Side-chain replacements in a minibinder against a HAD family hydrolase

Our target is a HAD family hydrolase from Chryseobacterium.

Target sequence: MEQIKLIVTDMDGTFLNSSHEMSPEFSEVYKELKKRNIVFVPASGRQMPGITHYFGEIESEIGFIAENGGYVIYKDQELFADTLEYKYIVEIIKAVREIPGAKAVLSAKKMAYYETEDQQFVDFFSKYYTENMKTDDLTKKIDDTAFKIAVYHADGSEKYLFRFLKDLKNLVWK

Starting binder sequence: GTYREVQEQEVPIEFRNKNGERVRVTVRISIFVNDDGNLVLIFREDPDSPVDDEDYEELIAALLAVAYPILTYFSFFR

Predicted starting complex, target first:
């Protein structure tokens, strides 16, 4: 019989309720996983701090996948970071500025950054990027490590997720 | 939402153990998705391709590297 070694689960639809609260059964589920020697790894599109804070006492025992797979930590050791170079950030932001109704959020290791003054967009972003900061110009170099650019439209939905220029080319509708 | 299995496959995984030696094993990967697009990935050891306990941590790291491409692919459709 095959033995389960690792479970990776999307935390937003599995462990968090609609009020963003951790399931009360989680502690007992984790004890059983640990007893069976099964590694547990929550995954999310969130920034790493927005994931790890739910797991306090077991943070150093498990793995985490943040940024929709772009950033991976296991037992406090960074295993993978798919970073977005500054030159590509500039190109992507300039392209997004030309899309009517679109606003960008630059997701980085410390913070998420945005340049729009439209509070409706900011209120929407903040549900997913709780550590965020306004900047005057997303094409200026930041003292942070960027992972992705999320693009939101006036209907409040995410339309695109960019990590590299090739992702932009592969996903560009036009 | 209810999770449904959308894919299951056996995948060869190669990694370096703590001694720097190449180890190759076969792992079964099951991908489950619900109606909201949320994922559960389950990685199973093949009984015919066991991994020594001393190499377990390196196996987990290698498995997490495989999880990244899967998560990236599905993030486009969320």
């Amino acid at each position: 019989m095959e033995q389960i070694k690792l479970i990776v689960t999307d935390m937003d639809g599995t462990f968090l309720n609609s009020s963003h609260e951790m399931s009360p059964e989680f502690s007992e589920v984790y004890k059983e996983l640990k007893k069976r020697n099964i590694v547990f790894v929550p995954a999310s599109g969130r920034q790493m701090p927005g994931i790890t804070h739910y797991f306090g006492e077991i943070e150093s025992e498990i793995g985490f996948i943040a940024e929709n797979g772009g950033y991976v930590i296991y037992k406090d050791q960074e295993l993978f970071a798919d970073t977005l170079e500054y030159k590509y950030i500039v190109e992507i932001i300039k392209a997004v500025r030309e899309i009517p109704g679109a606003k960008a959020v630059l997701s980085a290791k410390k913070m998420a950054y945005y340049e729009t003054e439209d509070q409706q967009f900011v209120d929407f972003f903040s549900k997913y990027y709780t550590e965020n900061m306004k900047t005057d110009d997303l094409t200026k170099k930041i003292d942070d490590t960027a992972f992705k650019i999320a693009v939101y439209h006036a209907d409040g939905s995410e339309k695109y997720l960019f990590r590299f220029l090739k992702d932009l080319k592969n996903l560009v509708w036009k | 939402g209810t999770y449904r299995e959308v894919q299951e496959q056996e995948v060869p995984i190669e990694f370096r153990n703590k001694n720097g030696e190449r180890v190759r094993v076969t792992v079964r990967i099951s991908i489950f998705v619900n109606d909201d697009g949320n994922l559960v990935l389950i990685f199973r050891e093949d009984p015919d391709s066991p991994v020594d306990d001393e190499d377990y941590e390196e196996l987990i790291a290698a498995l997490l590297a495989v999880a990244y491409p899967i998560l990236t692919y599905f993030s486009f459709f969320r």

Every structure and binding outcome here is a prediction, with no experimental measurement behind it.

We begin with two replacements in the binder's helix, Y56E and E57D, and predicted binding to the target is improved. Y56 lies against target K5, N37 and V39, with hydrogen bonds to the backbone there; glutamate instead forms a salt bridge with K5, while binder E45 loses its own bridge to that lysine. D57 keeps the hydrogen bond to target Y74 and the salt bridge to K75. The new charge pairing may explain the gain, though we cannot separate the two replacements. Both go into our working design.

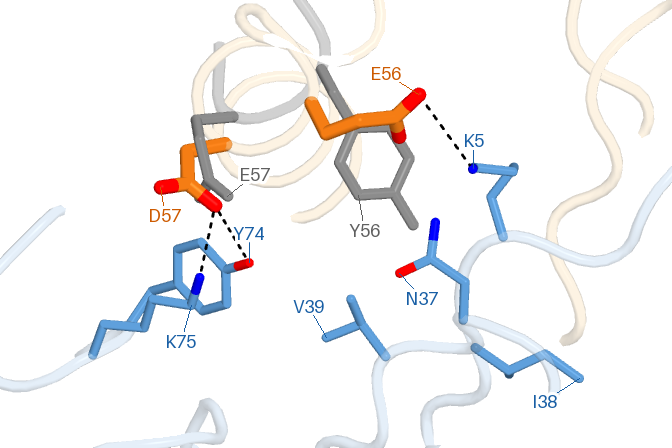
Y56E and E57D beside target K5, N37, V39, Y74 and K75, with old side chains gray, new ones orange and target residues blue. Each close-up shows one of several predicted models, with close polar atoms joined by dashes; the discussion ignores those that don't recur across predictions.

Farther along the helix, Y68R improves predicted binding. The tyrosine touches target G69, G70 and F80 and hydrogen-bonds to D82. Arginine gives up G70 and D82, reaches V72 and hydrogen-bonds to the backbone of G69. Binder T72 also gains a backbone hydrogen bond with target N68, so perhaps a flexible side chain lets this end of the helix settle better. We carry Y68R forward.

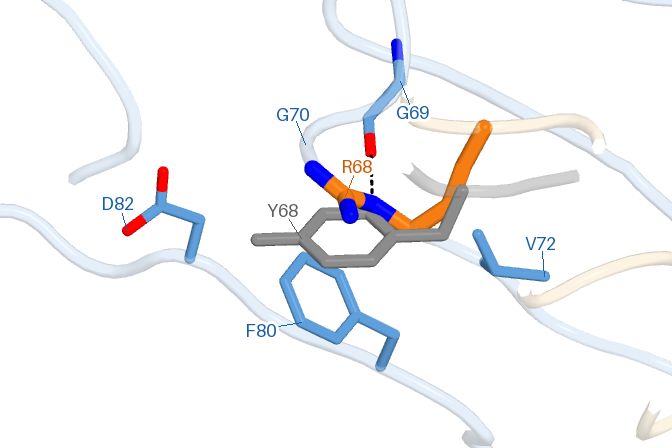
Y68R with target G69, G70, V72, F80 and D82.

Now consider the binder's third strand. The candidate with V40Q is predicted to match the working design. Valine rests on target T9, whereas glutamine rests on I7, and binder Y3 loses its hydrogen bond to target G13. The exchange appears roughly even, and we keep valine.

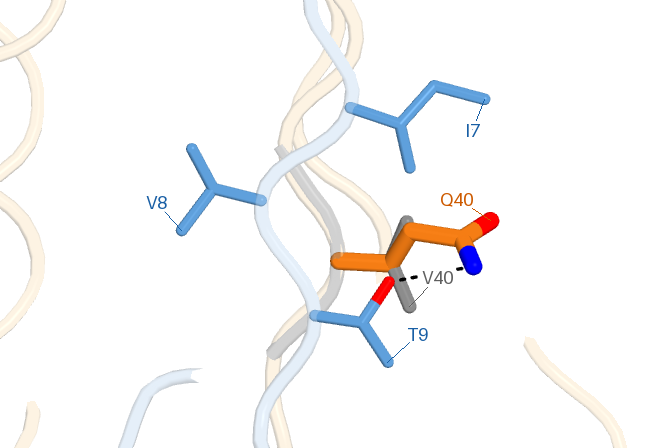
V40Q near target I7, V8 and T9.

Under R44P in that strand and A65L in the helix, computed binding is preserved. Arginine spans target E2, Q3 and I4, while proline reaches only E2. Leucine meets target L79 and F80, where alanine has no steady contact. A gain could be offsetting a loss, or both could matter little. Neither replacement is kept.

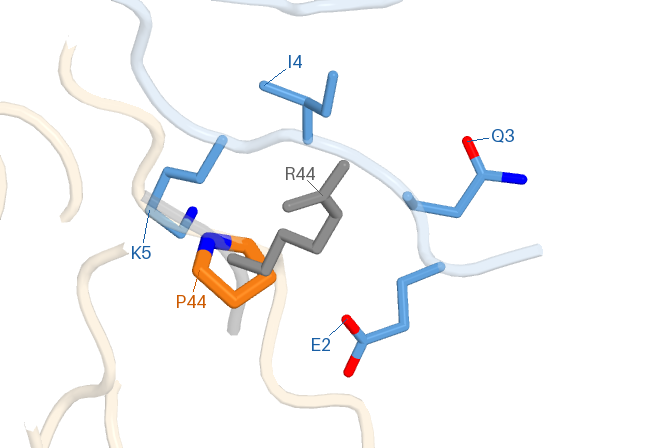
R44P alongside target E2, Q3, I4 and K5.

Pairing Y3T in a loop with I42M in the third strand has essentially no effect on predicted binding. Threonine loses the tyrosine's hold on target G13, while methionine keeps the isoleucine's contact with target I4 and adds I7. A salt bridge also appears between binder R78 and target D12. The contacts shift without a net benefit, so the working design stands.

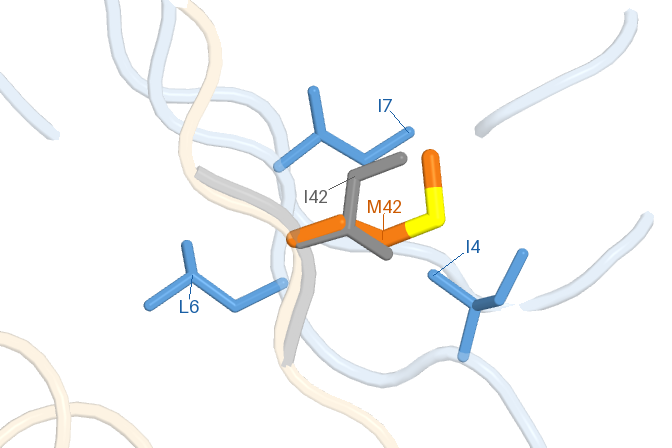
I42M with target I4, L6 and I7.

The binder with L41M is expected to bind about as well as the working design. Both residues pair with target V8 through the strand backbone and lean their side chains against it. One hydrophobic residue seems to stand in for another, and leucine stays.

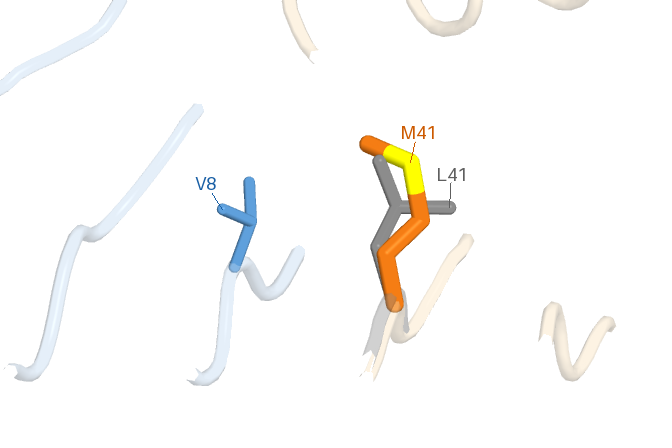
L41M next to target V8.

With L41F and E45Q, both in the third strand, modelled binding is preserved. Phenylalanine makes the same contacts with target V8 as leucine. Glutamine, like glutamate, pairs with the backbone of target Q3 and touches K5. Backbone hydrogen bonds need no particular side chain, which may explain the tolerance. We adopt neither.

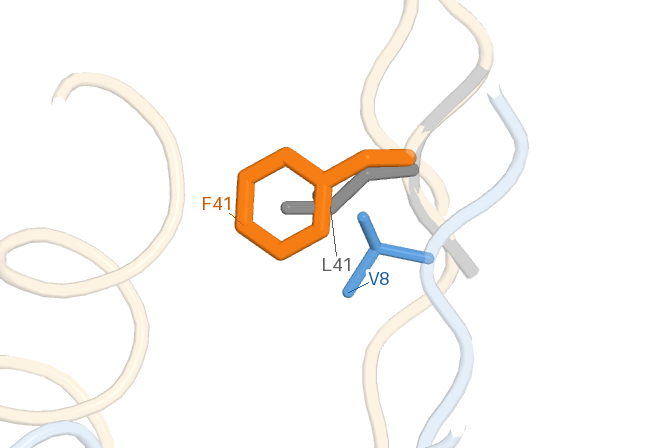
L41F next to target V8.

Combining F43Y in the strand with L64V in the helix weakens predicted binding. Tyrosine retains the phenylalanine's backbone bonds to target K5 and L6 and its packing against L6. At binder position 64, leucine nestles among target L6, V41, V72 and Y74, but valine reaches only L6 and I65. The backbone bond from binder T72 to target N68 also goes. The shorter valine probably underfills this hydrophobic patch, although the tyrosine's hydroxyl could contribute too. We drop the pair.

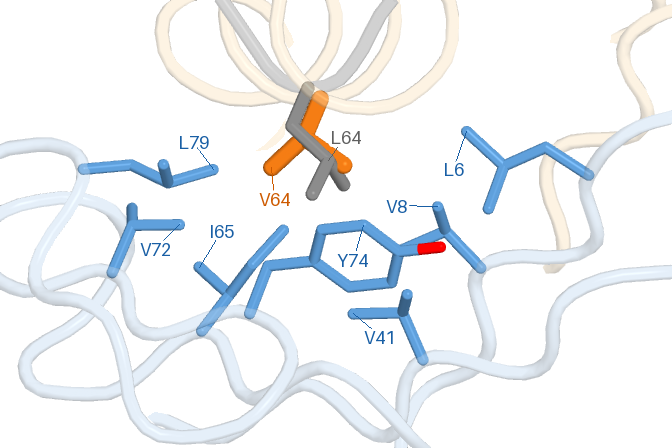
L64V among target L6, V41, I65, V72 and Y74.

On its own, E45Q leaves computed binding about where it is. The backbone bond to target Q3 and the contact with K5 both remain. In the working design it is E56 that bridges to this lysine, so the charge on binder E45 seems dispensable. With nothing gained, we keep glutamate.

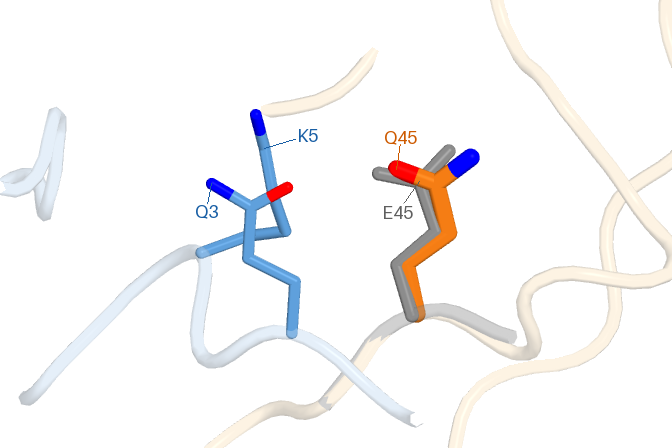
E45Q with target Q3 and K5.

The candidate with A61S and R68A, both in the helix, matches the working design in predicted binding. Serine touches target L79 just as alanine does. A68 still meets target G69 and F80, but lacks the arginine's hydrogen bond and its contact with V72. Notice what this suggests about Y68R: its benefit may owe more to removing tyrosine than to anything unique to arginine, though A61S clouds the comparison. We retain A61 and R68.

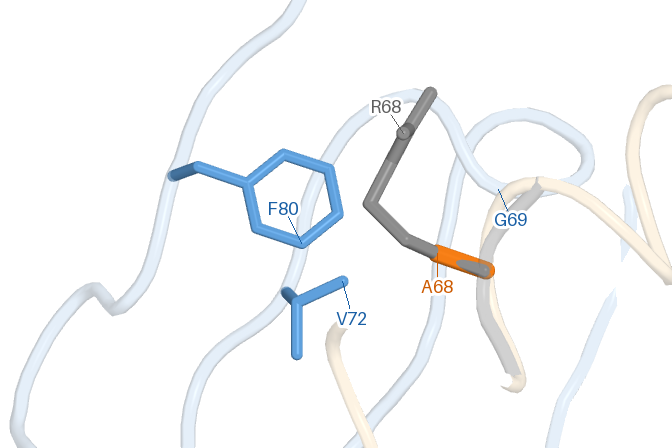
R68A near target G69, V72 and F80.

Under the helix replacements A67Y and L71M, predicted binding is impaired. Alanine only grazes target V8 and I65, and the much larger tyrosine merely brushes I65. Methionine leaves the leucine's hydrophobic partners, target A43 and I65, for the polar N68. Binder L41 also loses its packing against target V8. Crowding at position 67 and lost burial at 71 are both plausible causes, and we set the candidate aside.

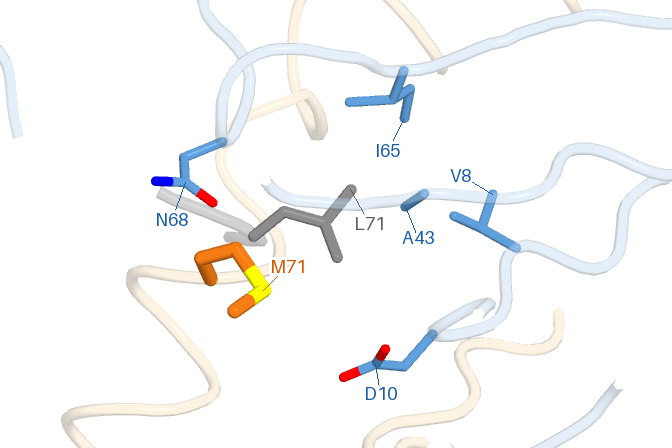
L71M with target V8, A43, I65 and N68.

Near the end of the helix, F76L has no appreciable effect on modelled binding. Neither residue holds a steady contact with the target here, so there is presumably little to gain or lose. Phenylalanine stays.

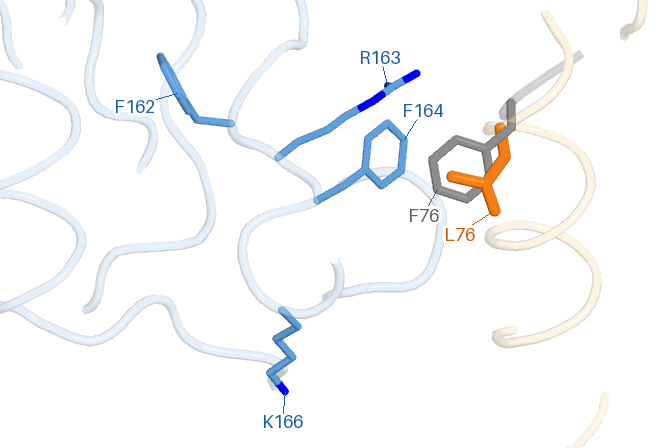
F76L with target F162, R163, F164 and K166.

The binder with N38R in the third strand and F76Q in the helix is predicted to be on a par with the working design. Arginine keeps the asparagine's contacts with target D10 and G13 and adds a salt bridge to D10, but binder L39 loses one of its hydrogen bonds to that aspartate. Position 76 still has no lasting partner. A new salt bridge, then, need not bring a net gain, and we keep neither replacement.

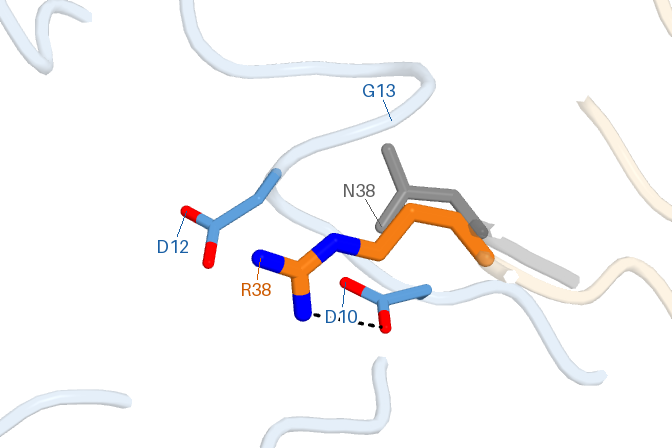
N38R beside target D10, D12 and G13.

With N38H and A67M, computed binding is impaired. Histidine retains the asparagine's contacts, hydrogen-bonds to target D10 and reaches D12. Methionine presses against target V8 and I65, which alanine only skims. Yet binder L41 loses its packing on target V8, binder R68 loses target V72, and binder L39 gives up a hydrogen bond to target D10. Both candidates that enlarge position 67 disturb L41, suggesting that bulk there disrupts neighbouring packing, though neither isolates the effect. The working design is unchanged.

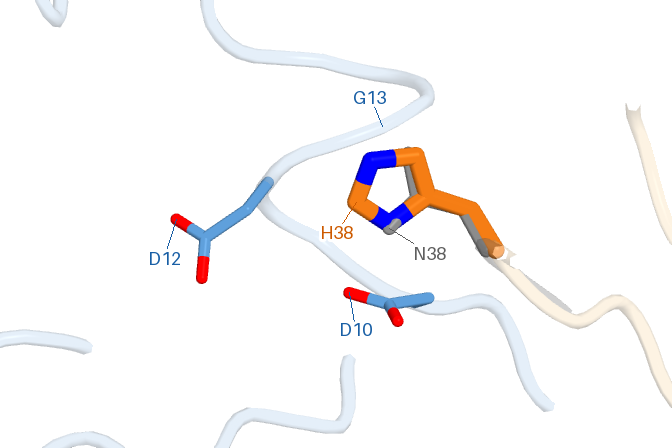
N38H beside target D10, D12 and G13.

Taken alone, A65L makes no real difference to predicted binding. Leucine again extends from the helix to target L79 and F80, where alanine has no stable contact. That looks like a sensible hydrophobic match, and the contacts do not explain why it brings no benefit. We stay with alanine.

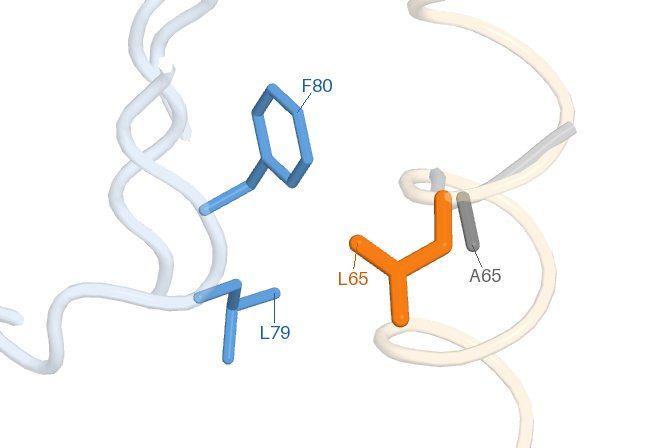
A65L with target L79 and F80.

The candidate with N34F in the second strand and L64Y in the helix is predicted to underperform the working design by a wide margin. Phenylalanine loses the asparagine's faint contact with target G13. Tyrosine keeps the leucine's contacts with target V41, V72 and Y74 and adds I65 and L79, but loses L6. Binder Y3, L39 and E56 each lose a hydrogen bond to the target. A large ring with a polar tip may fit this hydrophobic patch poorly and shift the binder, although N34F could share the responsibility. We discard both.

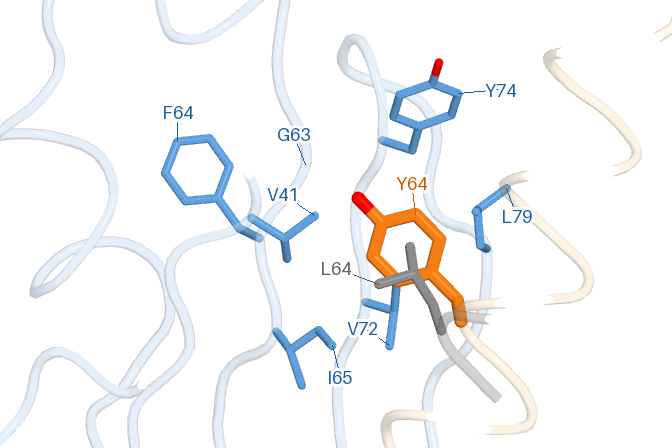
L64Y among target V41, I65, V72, Y74 and L79.

The best design overall therefore carries Y56E, E57D and Y68R. Its predicted binding is far better than that of the starting binder, and its interface is modelled with confidence.

Final binder sequence: GTYREVQEQEVPIEFRNKNGERVRVTVRISIFVNDDGNLVLIFREDPDSPVDDEDEDELIAALLAVARPILTYFSFFR

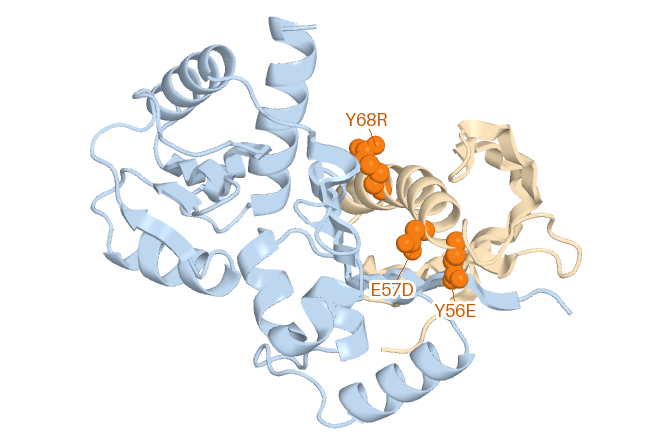
The final complex, with the target pale blue, the binder pale orange and the side chains from Y56E, E57D and Y68R as orange spheres.

So what does this target want from a binder? The predictions favor a strand that pairs backbone to backbone, using binder L39, L41, F43 and E45 along the target's stretch from Q3 to D10. The side chains have some latitude: leucine, methionine or phenylalanine serves at binder position 41, and glutamate or glutamine at 45.

Beside that strand, they favor a helix that lays hydrophobic I60, L63, L64 and L71 over the target's sheet. At one end, acidic residues at binder positions 56 and 57 meet target K5 and K75. Toward the other, arginine is preferred to tyrosine at binder position 68, and alanine appears tolerable there.

What the predictions disfavor seems to be disturbing the packing between those ends. Every candidate with weaker predicted binding either changes binder L64 or enlarges A67, always alongside another replacement. The cautious reading is to keep leucine at 64 and 71, keep 67 small, and avoid adding bulk merely to make more contacts.